Reshaping a helical minibinder against a DUF2815 protein

The starting design is an 84-residue minibinder that rests three helices on its target, a DUF2815 domain-containing protein from Cytophagales. Every structure and binding outcome described here is computed rather than measured.

Target sequence: MPKKNAFNANEYQIKFESPTGEAKWACLKTPKVWTEGEKGNYQISLMVPKEEAQDLIDQCVAMRDRIAQIIGEGDDVRMSPYDPWKEDGDQIEFRFKKPHFPANDKFPASRPVPTYLEDGSKVDWDNTEWAVGNGSTVKIGGFIRPYYVGTMGLGITLRLGAVKVYKLEKYTGATEDFGFGSGTSGNENEEEFAESDF

Starting design: QEEEEQYAPEDEEEMEEFLELISEEAQELFENSTDPEELIDLLDALDNPIDYYSSGELSPPISSFLVETKAIEDEIYKYIYENF

Folding the sequences together gives this model.
């Protein structure tokens, strides 16, 4: 069975700061869940013009190449065709994720993503009813992490660490969670988004 | 037989076969590993193809496969949560 244990990602990961860009689909307080609501990821996508994205892409490629030299020892290494970014017209969309684990007998729940406003204050998610909405201007900090899985190959993941908000577009979601037709979108709360120009 | 080179699948049939191989390998690795670091790295590996293919209007076979791959990822995540 192919193994990836030729390296420990925690020993090789490096810190990064993203360029400043436009946030999409942020889940910083409440994780995005796939099924049943037990597991999920905190996550955020960042839209960046291609010319501003190149430095982070270069860092990801450099990490991948470094790990390839370590595990390949002079031989070619299968590369994952899947990057934590993709082209979207004239921009690059980066994707950042952090695993969410609910509390159990041994460990507290993982914490929401540390989020800072332009004035340097940290968002107190426990006492905050809004979220970072699409169109916010942000910068992401985190870790570039390698992985190697036989069939997939060697690839890179961008681990979400923290978010700095430069221009906030607040999202409050639907105020109702019933099927009365008024709780299906955030459009009813667009006036609250207008207040995000703080 | 030939030199190994990295490249993406070129059509839907190749994509479906590649995703099937990933899903089968992930299941095998999960069944044979109790090391949380290996399982976390497997989750990291699975996230990228899942994200890459889940955003579009995919054909039913590819969509079905992403559902299967997401199910394996959910099982790995639950196992880590329950045991570590």
């Amino acid at each position: 069975m192919p193994k990836k244990n030729a390296f420990n990602a925690n020993e090789y990961q490096i810190k990064f700061e993203s360029p400043t860009g436009e946030a999409k689909w942020a889940c910083l307080k409440t994780p995005k869940v796939w099924t049943e609501g037990e597991k999920g990821n905190y996550q955020i996508s960042l839209m960046v013009p291609k010319e501003e994205a190149q430095d982070l892409i270069d860092q990801c490629v450099a990490m991948r190449d470094r790990i390839a030299q370590i595990i390949g020892e002079g031989d070619d290494v299968r590369m994952s065709p899947y990057d934590p970014w993709k082209e979207d017209g004239d921009q690059i969309e980066f994707r950042f994720k952090k695993p969410h684990f609910p509390a159990n007998d041994k460990f507290p729940a993982s914490r929401p993503v540390p989020t800072y406003l332009e004035d340097g204050s940290k968002v107190d998610w426990d006492n905050t009813e809004w979220a970072v909405g699409n169109g916010s201007t942000v910068k992401i900090g985190g870790f570039i992490r390698p992985y190697y899985v036989g069939t997939m190959g060697l690839g890179i993941t961008l681990r979400l660490g923290a978010v700095k908000v430069y221009k906030l577009e607040k999202y409050t979601g639907a105020t109702e969670d019933f099927g009365f037709g008024s709780g299906t979108s955030g459009n009813e709360n667009e006036e609250e988004f207008a207040e995000s120009d703080f | 037989q030939e030199e190994e080179e990295q490249y993406a699948p070129e059509d839907e049939e190749e994509m479906e076969e590649f995703l099937e191989l990933i899903s089968e390998e992930a299941q095998e690795l999960f069944e044979n590993s109790t090391d949380p670091e290996e399982l976390i790295d497997l989750l990291d590996a699975l996230d990228n193809p899942i994200d890459y293919y889940s955003s579009g209007e995919l054909s039913p076979p590819i969509s079905s496969f992403l559902v299967e791959t997401k199910a394996i990822e959910d099982e790995i995540y639950k196992y880590i949560y329950e045991n570590f």

The binder's first helix lies against the target loop around Thr151. Its second crosses target Tyr82, Tyr147 and Val149 and forms salt bridges with Lys97, Arg145 and Arg159, while its third reaches target Trp34 and Phe101. Each round replaces binder residues in the current lead, the best design so far, and the contact partners named belong to the target.

Q: What do Q6E, L29I and A45R do? Gln6 grazes the loop at Met79, Leu29 skims Val149, and Ala45 packs against Tyr147 and Val149.

A: Computed binding goes down sharply, and no reliable pose emerges. Arginine may be too large for alanine's place, though the other replacements could contribute.

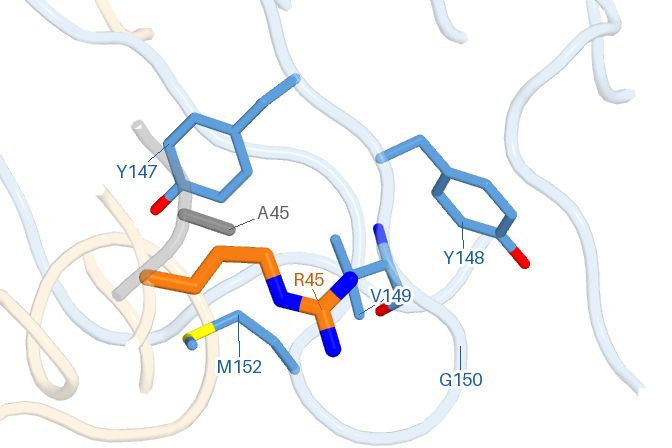
A45R overlaid on the earlier pose near target Tyr147 and Val149, with the old side chain gray, the new one orange and target residues blue. Dashes in these pictures mark polar contacts in a single prediction; the description keeps to bonds found in a majority of the models.

Q: What about A45P, D47L and Y53I? Ala45 sits against Tyr147 and Val149, Asp47 brushes Trp34, Asn41 and Lys97, and Tyr53 packs and hydrogen-bonds with Tyr82.

A: The variant badly underperforms in silico and has no dependable pose. Proline may distort the second helix, and isoleucine cannot supply tyrosine's hydrogen bond.

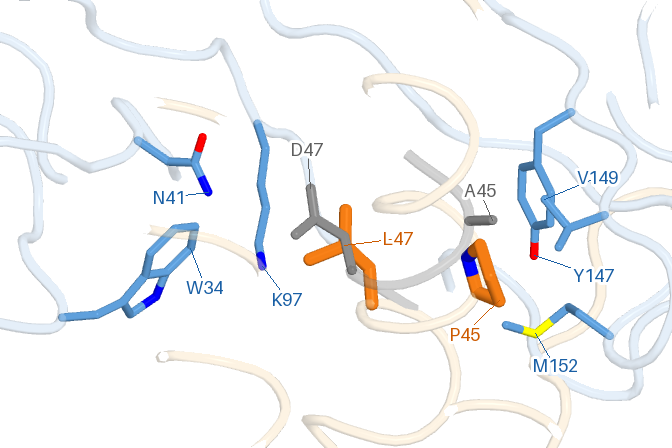
A45P and D47L overlaid on the earlier pose near target Trp34, Asn41, Lys97 and Tyr147.

Q: How do E25Q, E38D and D51Q fare? Glu25 hydrogen-bonds to the backbone of Gly150 and Thr151, Glu38 grazes the target's N-terminus, and Asp51 forms a salt bridge with Lys97.

A: The calculation strongly disfavors them, leaving the binder's placement uncertain. Neutral amides would likely weaken the loop hydrogen bonds and remove the salt bridge.

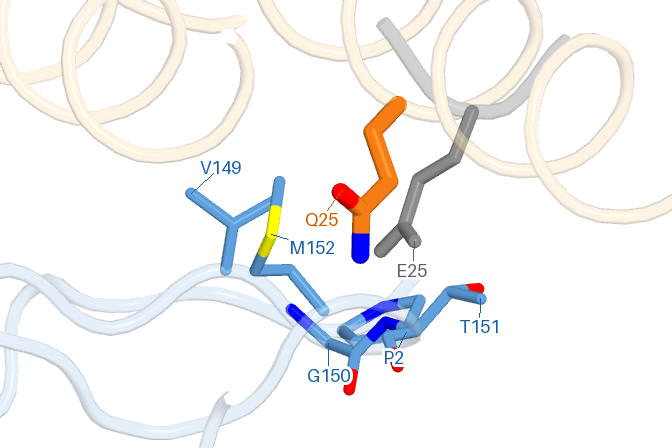
E25Q overlaid on the earlier pose beside target Gly150 and Thr151.

Q: What follows from I22V, A45L and E73W? Ile22 rests on Met152, Ala45 on Tyr147 and Val149, and Glu73 on Trp34.

A: Predicted binding is greatly reduced, with no trustworthy pose. Even a hydrophobic side chain may be too bulky at 45, although this round cannot isolate that effect.

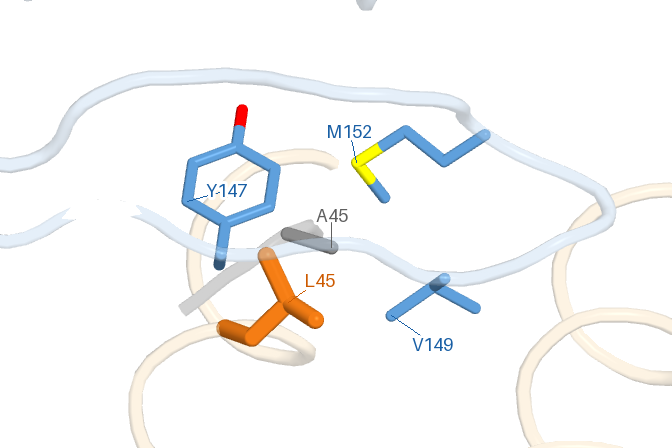
A45L beside target Tyr147, Val149 and Met152.

Q: And A8V, E25D and Y81F? Ala8 skims Pro81, Glu25 holds the Gly150–Thr151 backbone, and binder Tyr81 lies against Phe101, Pro102 and Asn104.

A: This design ranks far worse, and its pose is unresolved. Aspartate keeps the charge at 25 but may be too short to reach the loop.

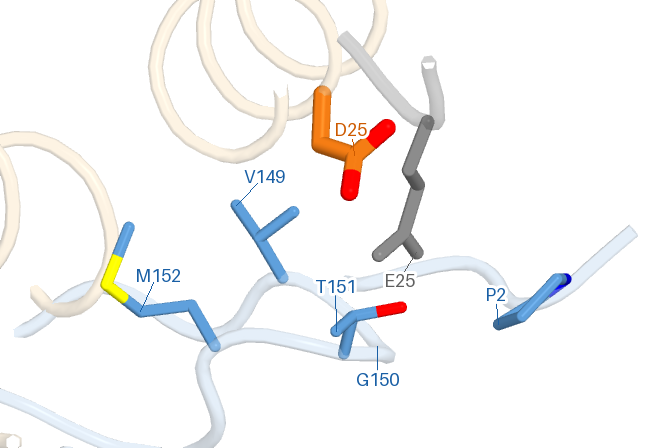
E25D overlaid on the earlier pose beside target Gly150 and Thr151.

Q: What happens with L46P, Y53I and K78E? Leu46 brushes Met152, Tyr53 packs and hydrogen-bonds with Tyr82, and Lys78 has no lasting partner.

A: Computed binding falls steeply, without a credible pose. A mid-helix proline and the loss of Tyr53 are both plausible causes. The starting design remains the current lead.

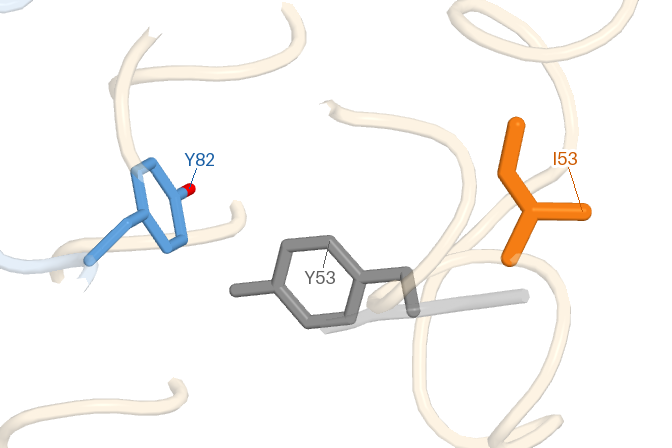
Y53I overlaid on the earlier pose beside target Tyr82.

Q: What do I22L, N48L and K70R bring? Ile22 rests on Met152, Asn48 hydrogen-bonds to Tyr147 and the Ile156 backbone, and Lys70 makes no consistent contact.

A: The variant outperforms the start by a wide margin in silico and becomes the current lead. The pose shifts, with Leu22 against Thr151 and Met152, Leu48 against Tyr82 and Tyr147, and Arg70 lacking a steady partner. Binder Gln6 also gains a hydrogen bond to Arg78. The two target rings may suit leucine better than a polar amide, but the credit belongs to the set.

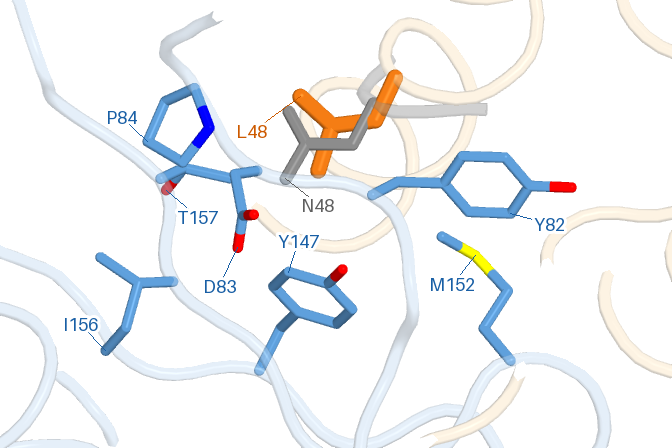
N48L among target Tyr82, Pro84, Tyr147 and Ile156.

Q: What does P49V do alone? Pro49, in the second helix, packs against Tyr82 and Met152.

A: Predicted binding is improved, and Val49 is carried forward. It keeps the same partners, while binder Leu42 gains contact with Val149 and Asp44 with Thr157, and some contacts nearer the binder's N-terminus are lost. Valine restores a backbone NH and may let the helix settle while still filling this hydrophobic spot.

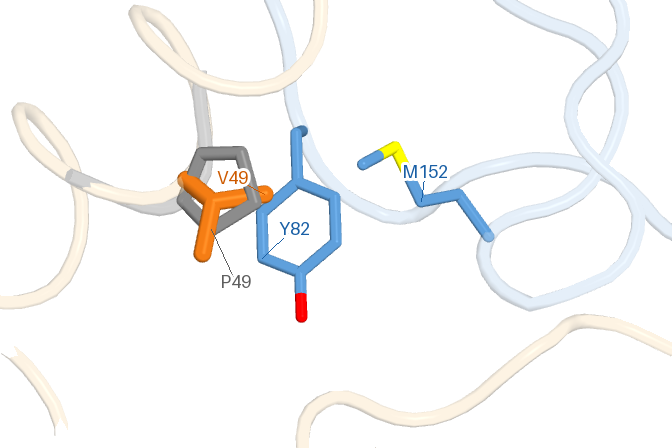
P49V beside target Tyr82 and Met152.

Q: How about E25I, D44N and R70Q? Glu25 touches Val149 and bonds to the Gly150–Thr151 backbone, Asp44 meets Thr157 and pairs with Arg159, and Arg70 now lies against Trp34.

A: They are heavily disfavored by the calculation, which finds no convincing pose. Isoleucine's side chain cannot hydrogen-bond and asparagine cannot form a salt bridge, so lost polar anchors are a likely cause.

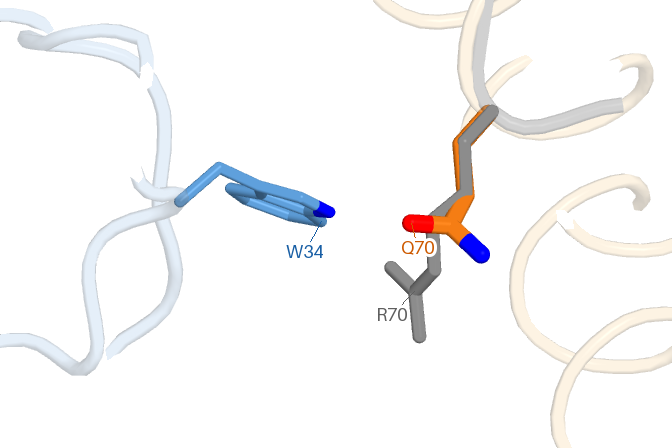
R70Q overlaid on the earlier pose beside target Trp34.

Q: Does S63L matter? Ser63, in the third helix, has no regular contact with the target.

A: Predicted binding is essentially unchanged, so the current lead stays. Leucine finds no partner either, probably because it sits too far from the target.

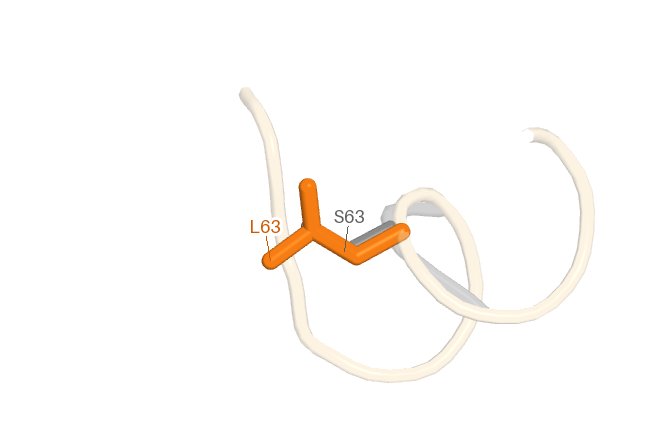
S63L, with no target residue close enough to be drawn.

Q: What comes of E2D, L22I and F84A? Glu2 grazes Asp76, Leu22 now only brushes Thr151, and Phe84 skims Asn104, Lys106 and Phe107.

A: The variant ranks worse and is set aside. Asp2 has no steady partner, Ala84 skims the same residues, and Ile22 packs against Tyr82, Thr151 and Met152. Binder Glu25 loses its hydrogen bond to Gly150, but with gains elsewhere, the contacts do not clearly explain the decline.

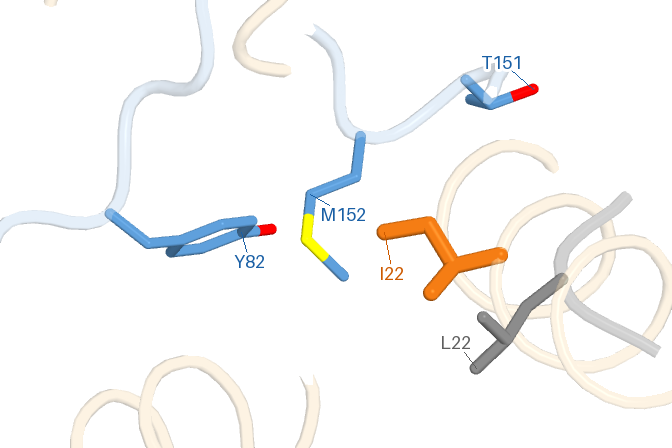
L22I near target Tyr82, Thr151 and Met152, with the old binder overlaid on the new pose.

Q: What about L46R, L48V and V49A? Leu46 has no stable partner, Leu48 nestles among Tyr82, Asp83, Pro84, Tyr147 and Thr157, and Val49 meets Tyr82 and Met152.

A: Computed binding drops a long way, and no firm pose is found. Shrinking both 48 and 49 probably underfills the hydrophobic center, though the added charge may also matter.

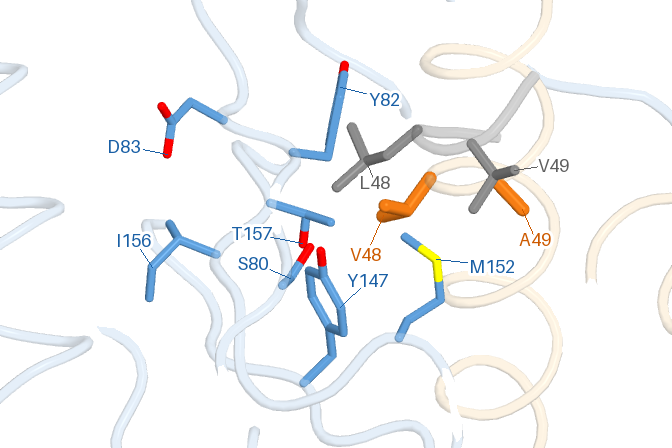
L48V and V49A near target Tyr82, Tyr147 and Met152.

Q: What does Y81F do by itself? Binder Tyr81 packs against Pro102 and Asn104, hydrogen-bonds to the Ala103 backbone, and bonds to Asn104 through its own backbone.

A: It performs about equally in silico and is not adopted. Phenylalanine loses the Ala103 bond but keeps the rest, suggesting the hydroxyl is dispensable. That also makes Y81F a less likely cause of the fifth round's drop.

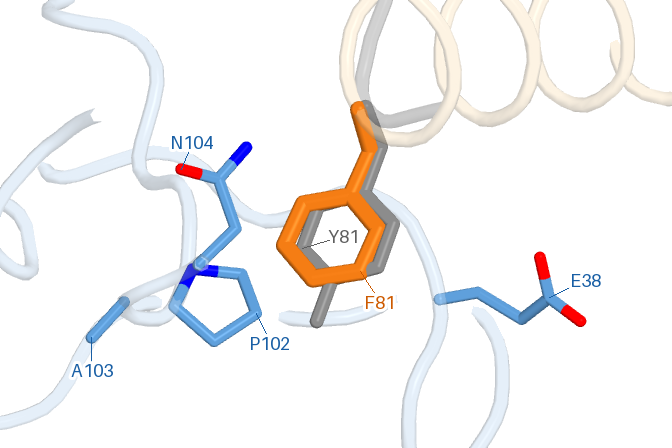
Y81F beside target Pro102, Ala103 and Asn104.

Q: How do L43I, A45Q and E73S fare? Leu43 brushes Phe101, Ala45 packs against Tyr147 and Met152, and Glu73 forms a salt bridge with Lys39.

A: Predicted binding is much reduced. Ile43 grazes Lys39, Gln45 lies against Tyr147, Val149 and Met152, and Ser73 trades the salt bridge for a hydrogen bond. Binder Leu21 and Leu42 lose their packing nearby, hinting that glutamine crowds the site.

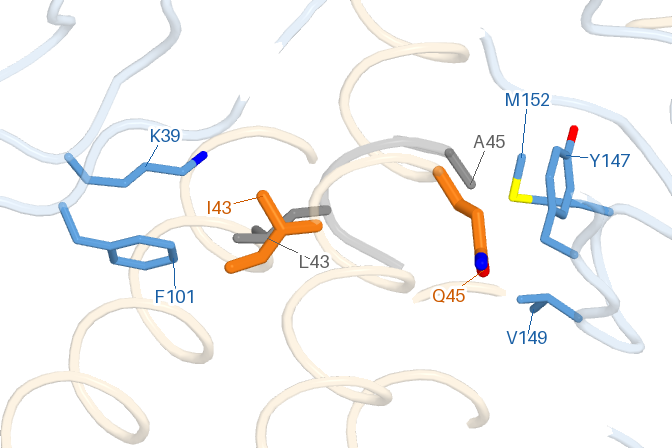
A45Q and L43I near target Lys39, Phe101, Tyr147 and Met152.

Q: What do E3P, E4L and L66I do? In the binder's N-terminal tail, Glu3 has no steady partner and Glu4 grazes Arg78, while Leu66 in the third helix makes no lasting contact.

A: Computed binding goes up, and all three are kept. Pro3 packs against Met79, Leu4 forms a backbone-to-backbone hydrogen bond with it, and Ile66 remains without a partner. A less acidic, stiffer tail may lie more readily along this loop, though no replacement is isolated.

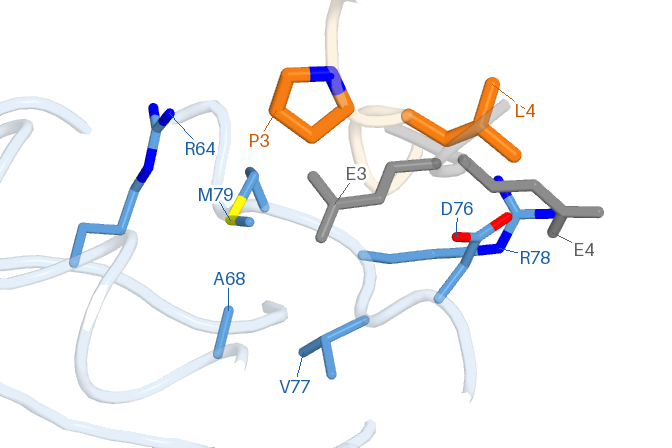
E4L and E3P near target Val77, Arg78 and Met79.

That design is the best overall. It carries E3P, E4L, I22L, N48L, P49V, L66I and K70R, ranks far better than the start, and has a confidently predicted interface.

Final design: QEPLEQYAPEDEEEMEEFLELLSEEAQELFENSTDPEELIDLLDALDLVIDYYSSGELSPPISSFIVETRAIEDEIYKYIYENF

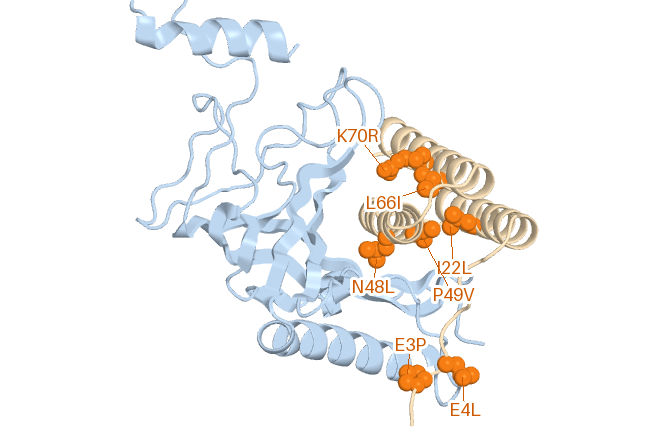
The whole final complex, with the target pale blue, the binder pale orange and side chains that differ from the start as orange spheres.

The predictions favor a hydrophobic center on the second helix, with Leu48 and Val49 covering target Tyr82, Tyr147 and Met152, and a small alanine at 45. Around it they favor acids: binder Glu37, Asp41 and Asp44 facing target Arg145 and Arg159, Asp51 facing Lys97, and a full-length Glu25 reaching the Gly150–Thr151 backbone. At the edges, binder Phe18 and Leu22 cover target Thr151, aromatic rings at 77 and 81 meet target Phe101, and a tail with Pro3 and Leu4 follows target Met79.

The calculations argue against larger residues at 45, proline within the second helix, smaller side chains at 48 and 49, and neutralizing the interface acids. Most of these lessons come from grouped replacements, and P49V is the only predicted gain traced to a single one.